Design review of a minibinder against CheW

The binder covers a largely hydrophobic surface of CheW, a Pseudomonas chemotaxis protein, made up of strands, loops and a short helix. It is a 65-residue minibinder that presents two helices and a strand. Structures and outcomes here are all computed, with binding judged from predicted interfaces rather than measured.

Target sequence: MQILVFQLAEAAAALPTTAIRQVLPLLRLTRFPAAPAGVAGLMNLHGAAIPVVDVTAMSGGPAARARQDTRILLVDFTLPEGDSRPLGLVVEGVAGVRRVTAR

Starting binder: MSDIELAFLIELLLALEKLLDLIVIVVVERDDDDSEEEAEKKAEKIIKNFKKNINEWEKIIEKQQ

Structure prediction before any mutation:
Amino acid sequence: MQILVFQLAEAAAALPTTAIRQVLPLLRLTRFPAAPAGVAGLMNLHGAAIPVVDVTAMSGGPAARARQDTRILLVDFTLPEGDSRPLGLVVEGVAGVRRVTAR
Amino acid sequence: MSDIELAFLIELLLALEKLLDLIVIVVVERDDDDSEEEAEKKAEKIIKNFKKNINEWEKIIEKQQ
């Protein structure tokens, strides 16, 4: 299977590429002032306001830095009612896709 | 916080709980110095911080409701 590898504080982390709808550059985000740490804001993707999480901040680090290898991963999550909603994940140090084979 | 912002925060909270199950924290030595034990401790700290922040979000949501 294929995984996308990125940095998460002091460790590497990965998501299966099947969970990722799209890899986006770090887009401009609309912040909302009362949001707690870990909320990166909202992005406008084709007219839809999509909430974005700062995964580095959620892991205990400072807010993700706007570097060349910082990306927004567009993923879907399923609500308890069964509806699917888009979510943006800001991740640092995107290293690319790896193929993982295990027996 | 506004009702719209609160609704987004609740949606994010639900997503984060599911997301934590999906993210694989890979024990990868960035150089040859990290032992397997040190890498596991780093992963445990990351997970602990994630859960701590989720709990803080829950408290904020409860206070607004």

Every edit is to the binder. Each mutant is built on and compared with the current lead, initially the starting design.

The E5L+L16F mutant is predicted to bind about as well as the starting design. In the first helix, binder L5 keeps the contact with target F32 and adds A35, while binder F16 meets target V53 and M58 just as leucine did. Binder K18 loses its hydrogen bond to the target T78 backbone. Neither edit is kept.

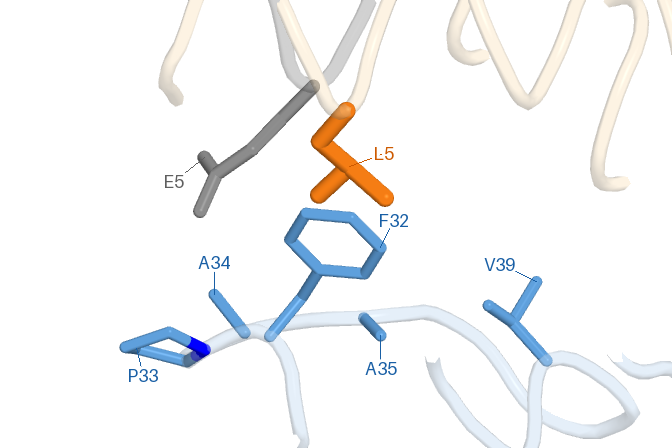
E5L beside target F32, A35 and V39, with the old side chain gray, the new one orange and target residues blue. Only one of the repeated predictions is pictured each time, with dashes for its possible hydrogen bonds; the text goes by what most predictions agree on, which may be fewer bonds.

For I46V, computed binding is essentially unaltered. The shorter side chain in the second helix still reaches target L8 but leaves A9, a loss that appears tolerable. The current lead stays.

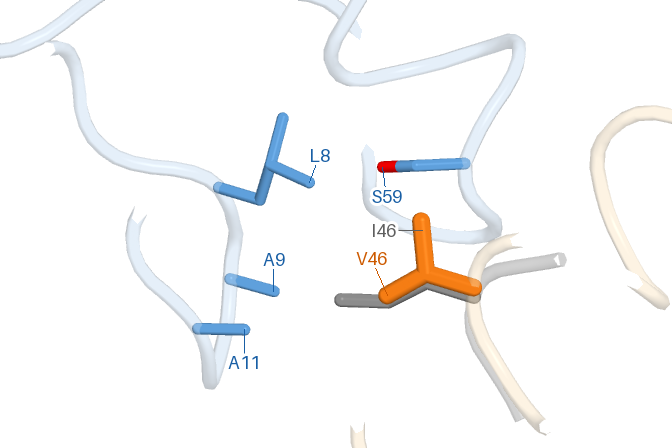
I46V with target L8, A9, A11 and S59.

With A15G+L16F, the predicted hold tightens. Binder G15 only grazes target F77, where alanine rested, and binder F16 stays against target V53 and M58. Binder L12 gains target V52, and binder W57 gains target V53. Removing the methyl may let the helix settle closer, though neither edit is tested alone. This becomes the current lead.

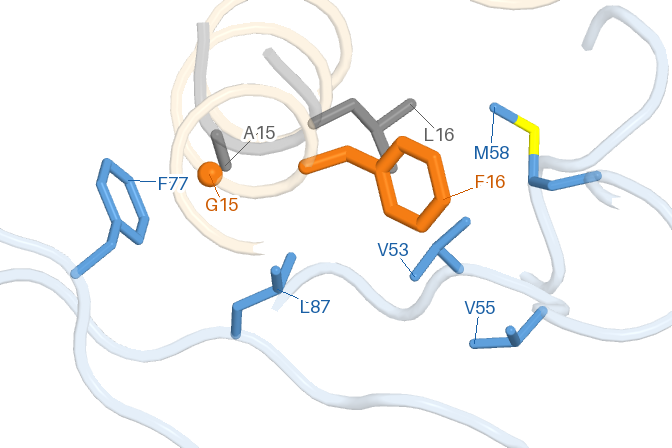
A15G and L16F with target V53, M58, F77 and L87.

G15H+V24T is expected to diminish affinity. Histidine reaches target F77, L79, R85 and L87, yet binder L12 loses target V52, so the extra bulk may prop the helix away. On the binder strand, T24 loses valine's backbone hydrogen bond to target A14. Either could be responsible, and both edits are dropped.

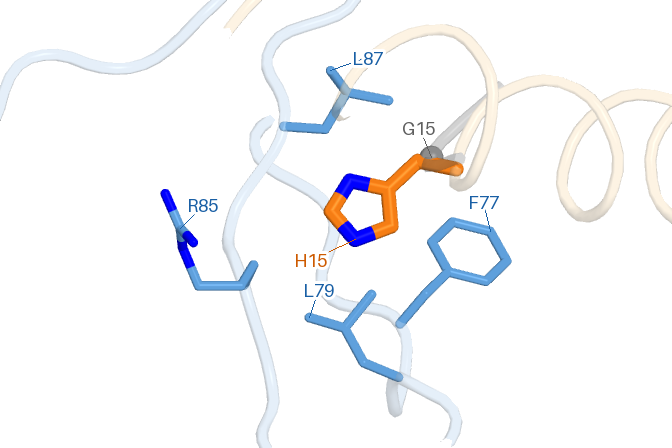
G15H with target F77, L79, R85 and L87.

F8K+F16W+F50L+W57I ranks as strongly affinity-reducing in the prediction. Binder K8 bonds to the target A49 backbone but leaves P51, and binder L50 loses target V55 and its backbone bond to M58. Binder I57 gives up target P36, G38, V53 and the hydrogen bond to A37. Binder W16 reaches further, to target V55 and L89, but the loss of aromatic rings elsewhere plausibly outweighs that. None is kept.

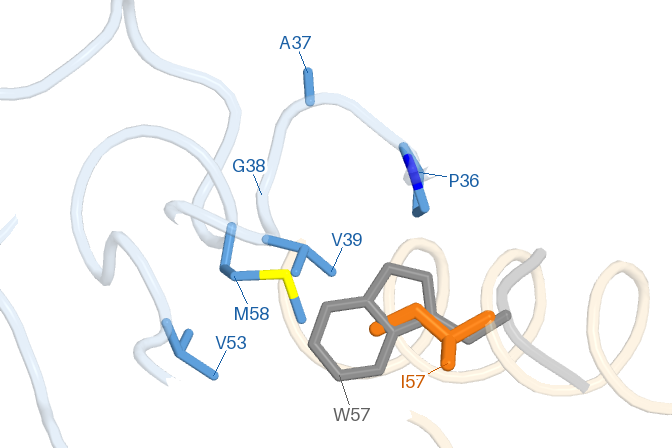
W57I with target P36, A37, G38, V39, V53 and M58.

F8M+F50L is judged detrimental to modelled binding and is set aside. Binder M8 keeps target F32 and L42 but loses A49 and P51. Binder L50 retains the backbone bond to target M58 but misses V55. Both flexible side chains cover less hydrophobic surface than the rings did, which may contribute.

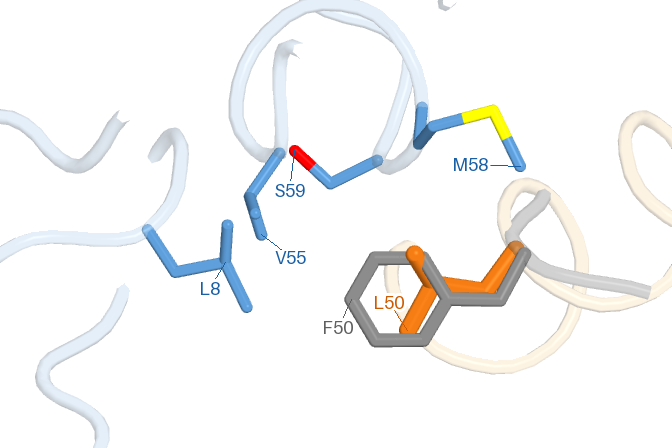
F50L with target L8, V55, M58 and S59.

For L12S+W57L, computed binding is far weaker, and the model cannot place the binder reliably. In the current lead, binder L12 sits among target V39, P51, V52, V53 and L87, while binder W57 spans the target's P36 to V39 loop. A small polar serine and a shorter leucine probably leave both patches underfilled. Both are discarded.

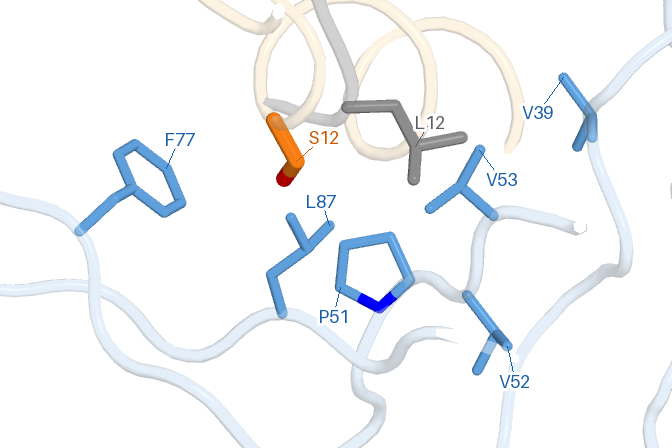
L12S laid onto the earlier design's pose, with target V39, P51, V53 and L87.

I46N+F50I loosens the predicted hold. Binder N46 trades a hydrophobic contact with target L8 for a hydrogen bond to its backbone, perhaps poor compensation for burying an amide. Binder I50 keeps target M58 and S59 but loses V55. The current lead is unchanged.

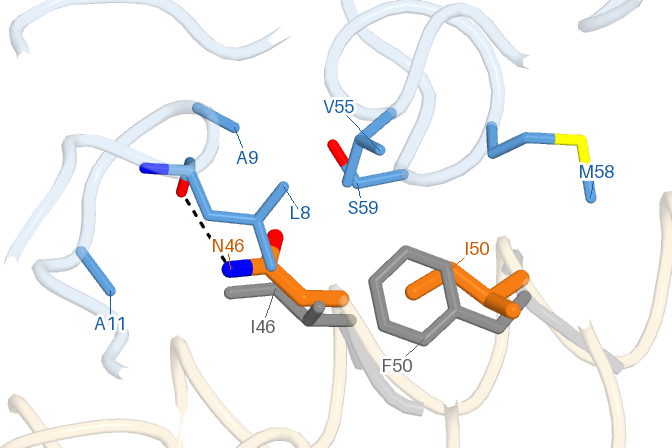
I46N and F50I with target L8, A9, V55, M58 and S59.

F8V+F50I seems, in the model, to leave affinity intact. Binder V8 loses target A49 and P51, and binder I50 again loses target V55, while binder E11 gains target P51 and F77. Neither ring looks essential, and suspicion for the preceding loss shifts toward I46N. The contacts do not clearly explain why this pair fares better than F8M+F50L. It is not carried forward.

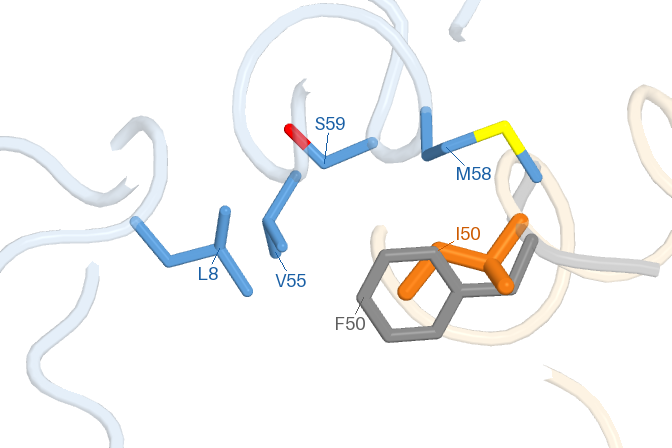
F50I with target L8, V55, M58 and S59.

The prediction marks E5R+L14F+V24A+F50Y as sharply affinity-reducing. Binder R5 still meets target F32, binder F14 adds target P80, and binder A24 keeps the backbone bond to target A14. Binder Y50 loses target V55 and the backbone bond to M58. Its hydroxyl may fit badly in this hydrophobic spot, but the cause is not isolated. All are dropped.

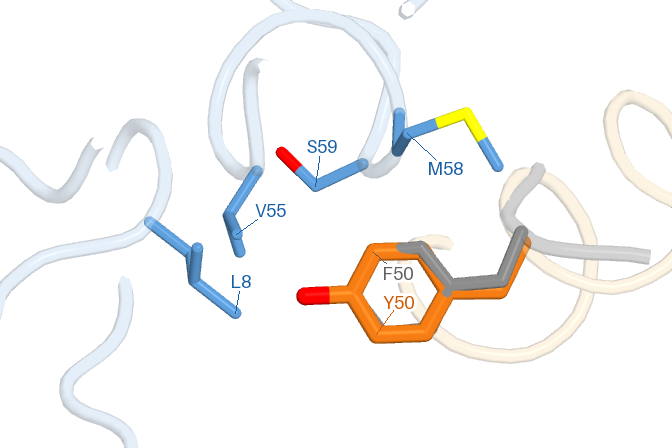
F50Y with target L8, V55, M58 and S59.

E11Y+L12G+I25W+I54F comes out as highly detrimental to predicted binding. Binder Y11 swaps a salt bridge with target R85 for broad contact and hydrogen bonds to the R85 and P86 backbone. Binder W25 finds no stable partner, and binder F54 only brushes target M58. Binder G12 vacates leucine's hydrophobic pocket, the likeliest cost. The current lead stands.

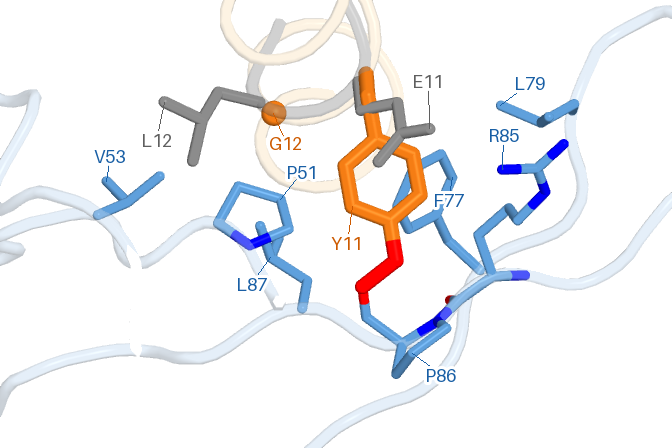
E11Y and L12G with target P51, V53, F77, R85 and P86.

For V26F, computed binding is tighter. Valine lay against target A12 and bonded to its backbone, whereas the ring reaches target M1, I3, A14 and P16. That bond and the one from binder V24 to target A14 disappear, suggesting that the strand shifts and added hydrophobic burial compensates. This is the new current lead.

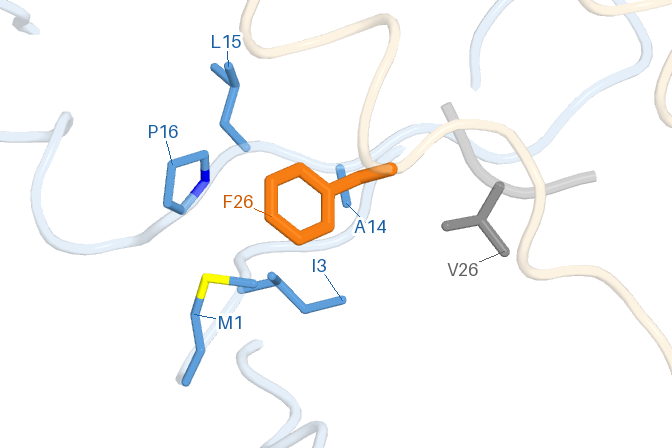
V26F, with the old binder laid onto the new pose, beside target M1, I3, A14 and P16.

L19I+V27P firms up the predicted hold. Binder I19 keeps target L89 and adds V75, while binder P27 makes no lasting target contact. The backbone bonds from binder V24 and F26 to target A14 and A12 return, and the ring leaves target P16. Isoleucine may fit better, or proline may steady the end of the strand. Both carry forward.

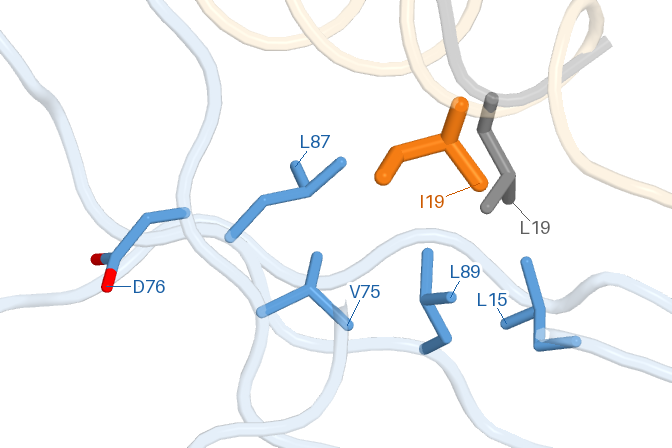
L19I with target L15, V75, L87 and L89.

F8V+K18T is expected to leave affinity much the same. Binder V8 again keeps target F32 and L42 while losing A49 and P51, and binder E11 moves against target P51, possibly compensating. Binder T18 touches target F77 as lysine did. Neither is adopted.

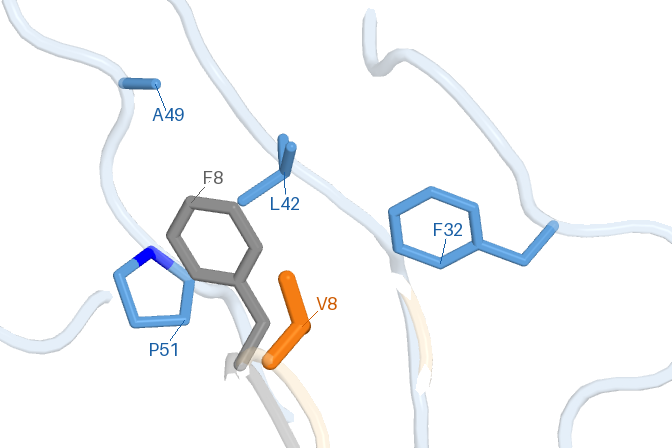
F8V with target F32, L42, A49 and P51.

E5Y+F26R+I46S+N53W is classed as severely affinity-reducing by the prediction. Binder Y5 adds target P33, and binder W53 moves its hydrogen bond from target M58 to A37. Binder R26 loses phenylalanine's hold on target A12 to A14, binder S46 scarcely reaches target L8, and the salt bridge from binder K42 to target E10 goes. Polar replacements at these hydrophobic sites probably loosen this edge. None is retained.

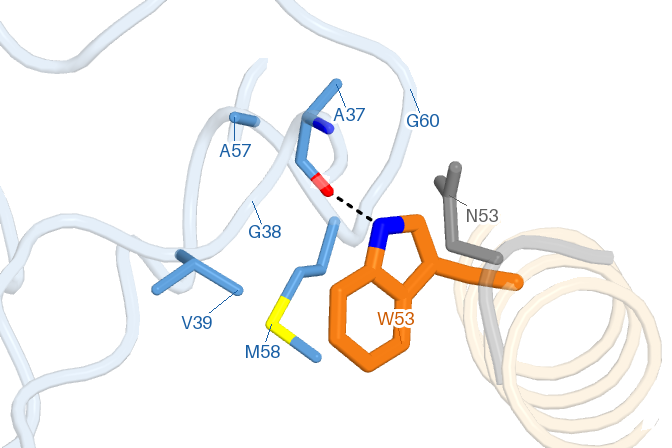
N53W with target A37, G38, V39, A57 and M58.

I25V+W57E is rated detrimental to modelled binding. Binder V25 withdraws from target L8. Binder E57 bonds to the target G38 backbone but loses V39, V53 and the bond to A37, and binder F50 loses its backbone bond to target M58. A carboxylate seems a poor substitute for an indole over nonpolar surface. Both are dropped.

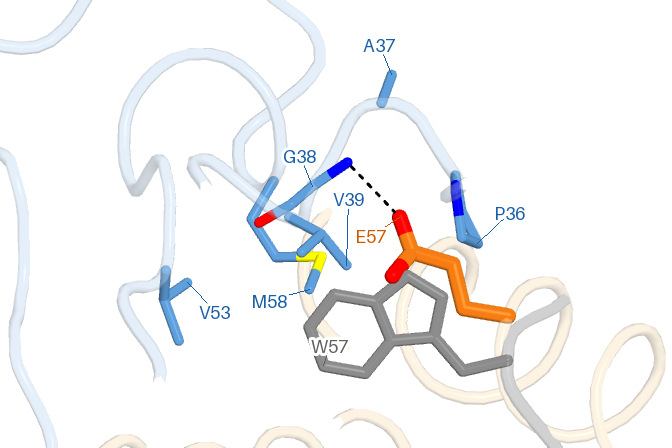
W57E with target P36, A37, G38, V39, V53 and M58.

For F8W+L22K+I23M+F50I, computed binding is tighter. Binder W8 covers the same target F32, L42, A49 and P51 with a larger ring, and binder K22 stays peripheral, as leucine was. Binder M23 extends from target L15 to F6 and A13. Binder I50 gives up target L8, V55 and S59 but keeps M58 and its backbone bond. Added burial by tryptophan or methionine could explain the gain, though no edit is isolated. All carry forward.

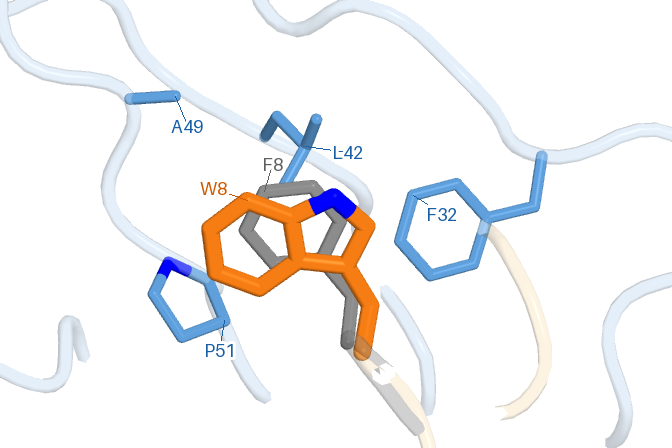
F8W with target F32, L42, A49 and P51.

This mutant is the best overall, with a confidently modelled interface and predicted binding far stronger than at the start. It carries F8W+A15G+L16F+L19I+L22K+I23M+V26F+V27P+F50I.

Final binder: MSDIELAWLIELLLGFEKILDKMVIFPVERDDDDSEEEAEKKAEKIIKNIKKNINEWEKIIEKQQ

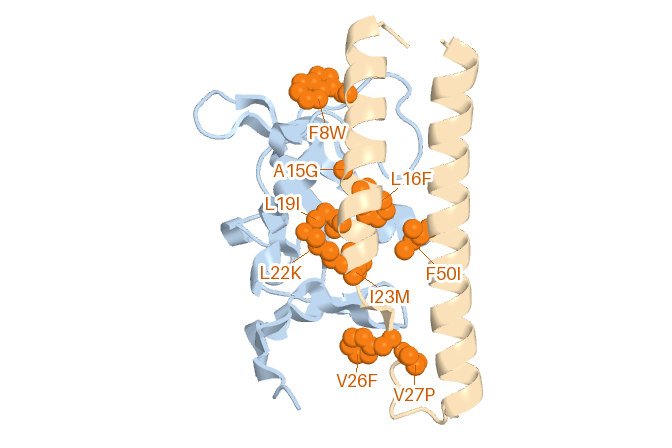
The whole final complex, with the target pale blue, the binder pale orange and side chains that differ from the start as orange spheres.

The predictions favor a hydrophobic core of binder L12 against target V39 and P51 to V53, and binder W57 across the target's P36 to V39 loop. Every mutant replacing either fares worse, though always alongside other edits. Around these, they favor glycine at binder 15, phenylalanine at 16 and isoleucine at 19. Binder 8 accepts tryptophan, phenylalanine or valine beside target F32 and L42.

Along target A12 to L15, the favored design has methionine at binder 23, phenylalanine at 26 and backbone pairing through 24 and 26. Its second helix offers a branched hydrophobic residue at 46 for target L8, and isoleucine or phenylalanine at 50 for target M58. Salt bridges to target R85 and E10 sit at the rim. The predictions argue against small side chains at binder 12 or 57, bulk at 15, and polar groups at 26, 46 or 50, and a new hydrogen bond does not appear to make up for lost hydrophobic packing.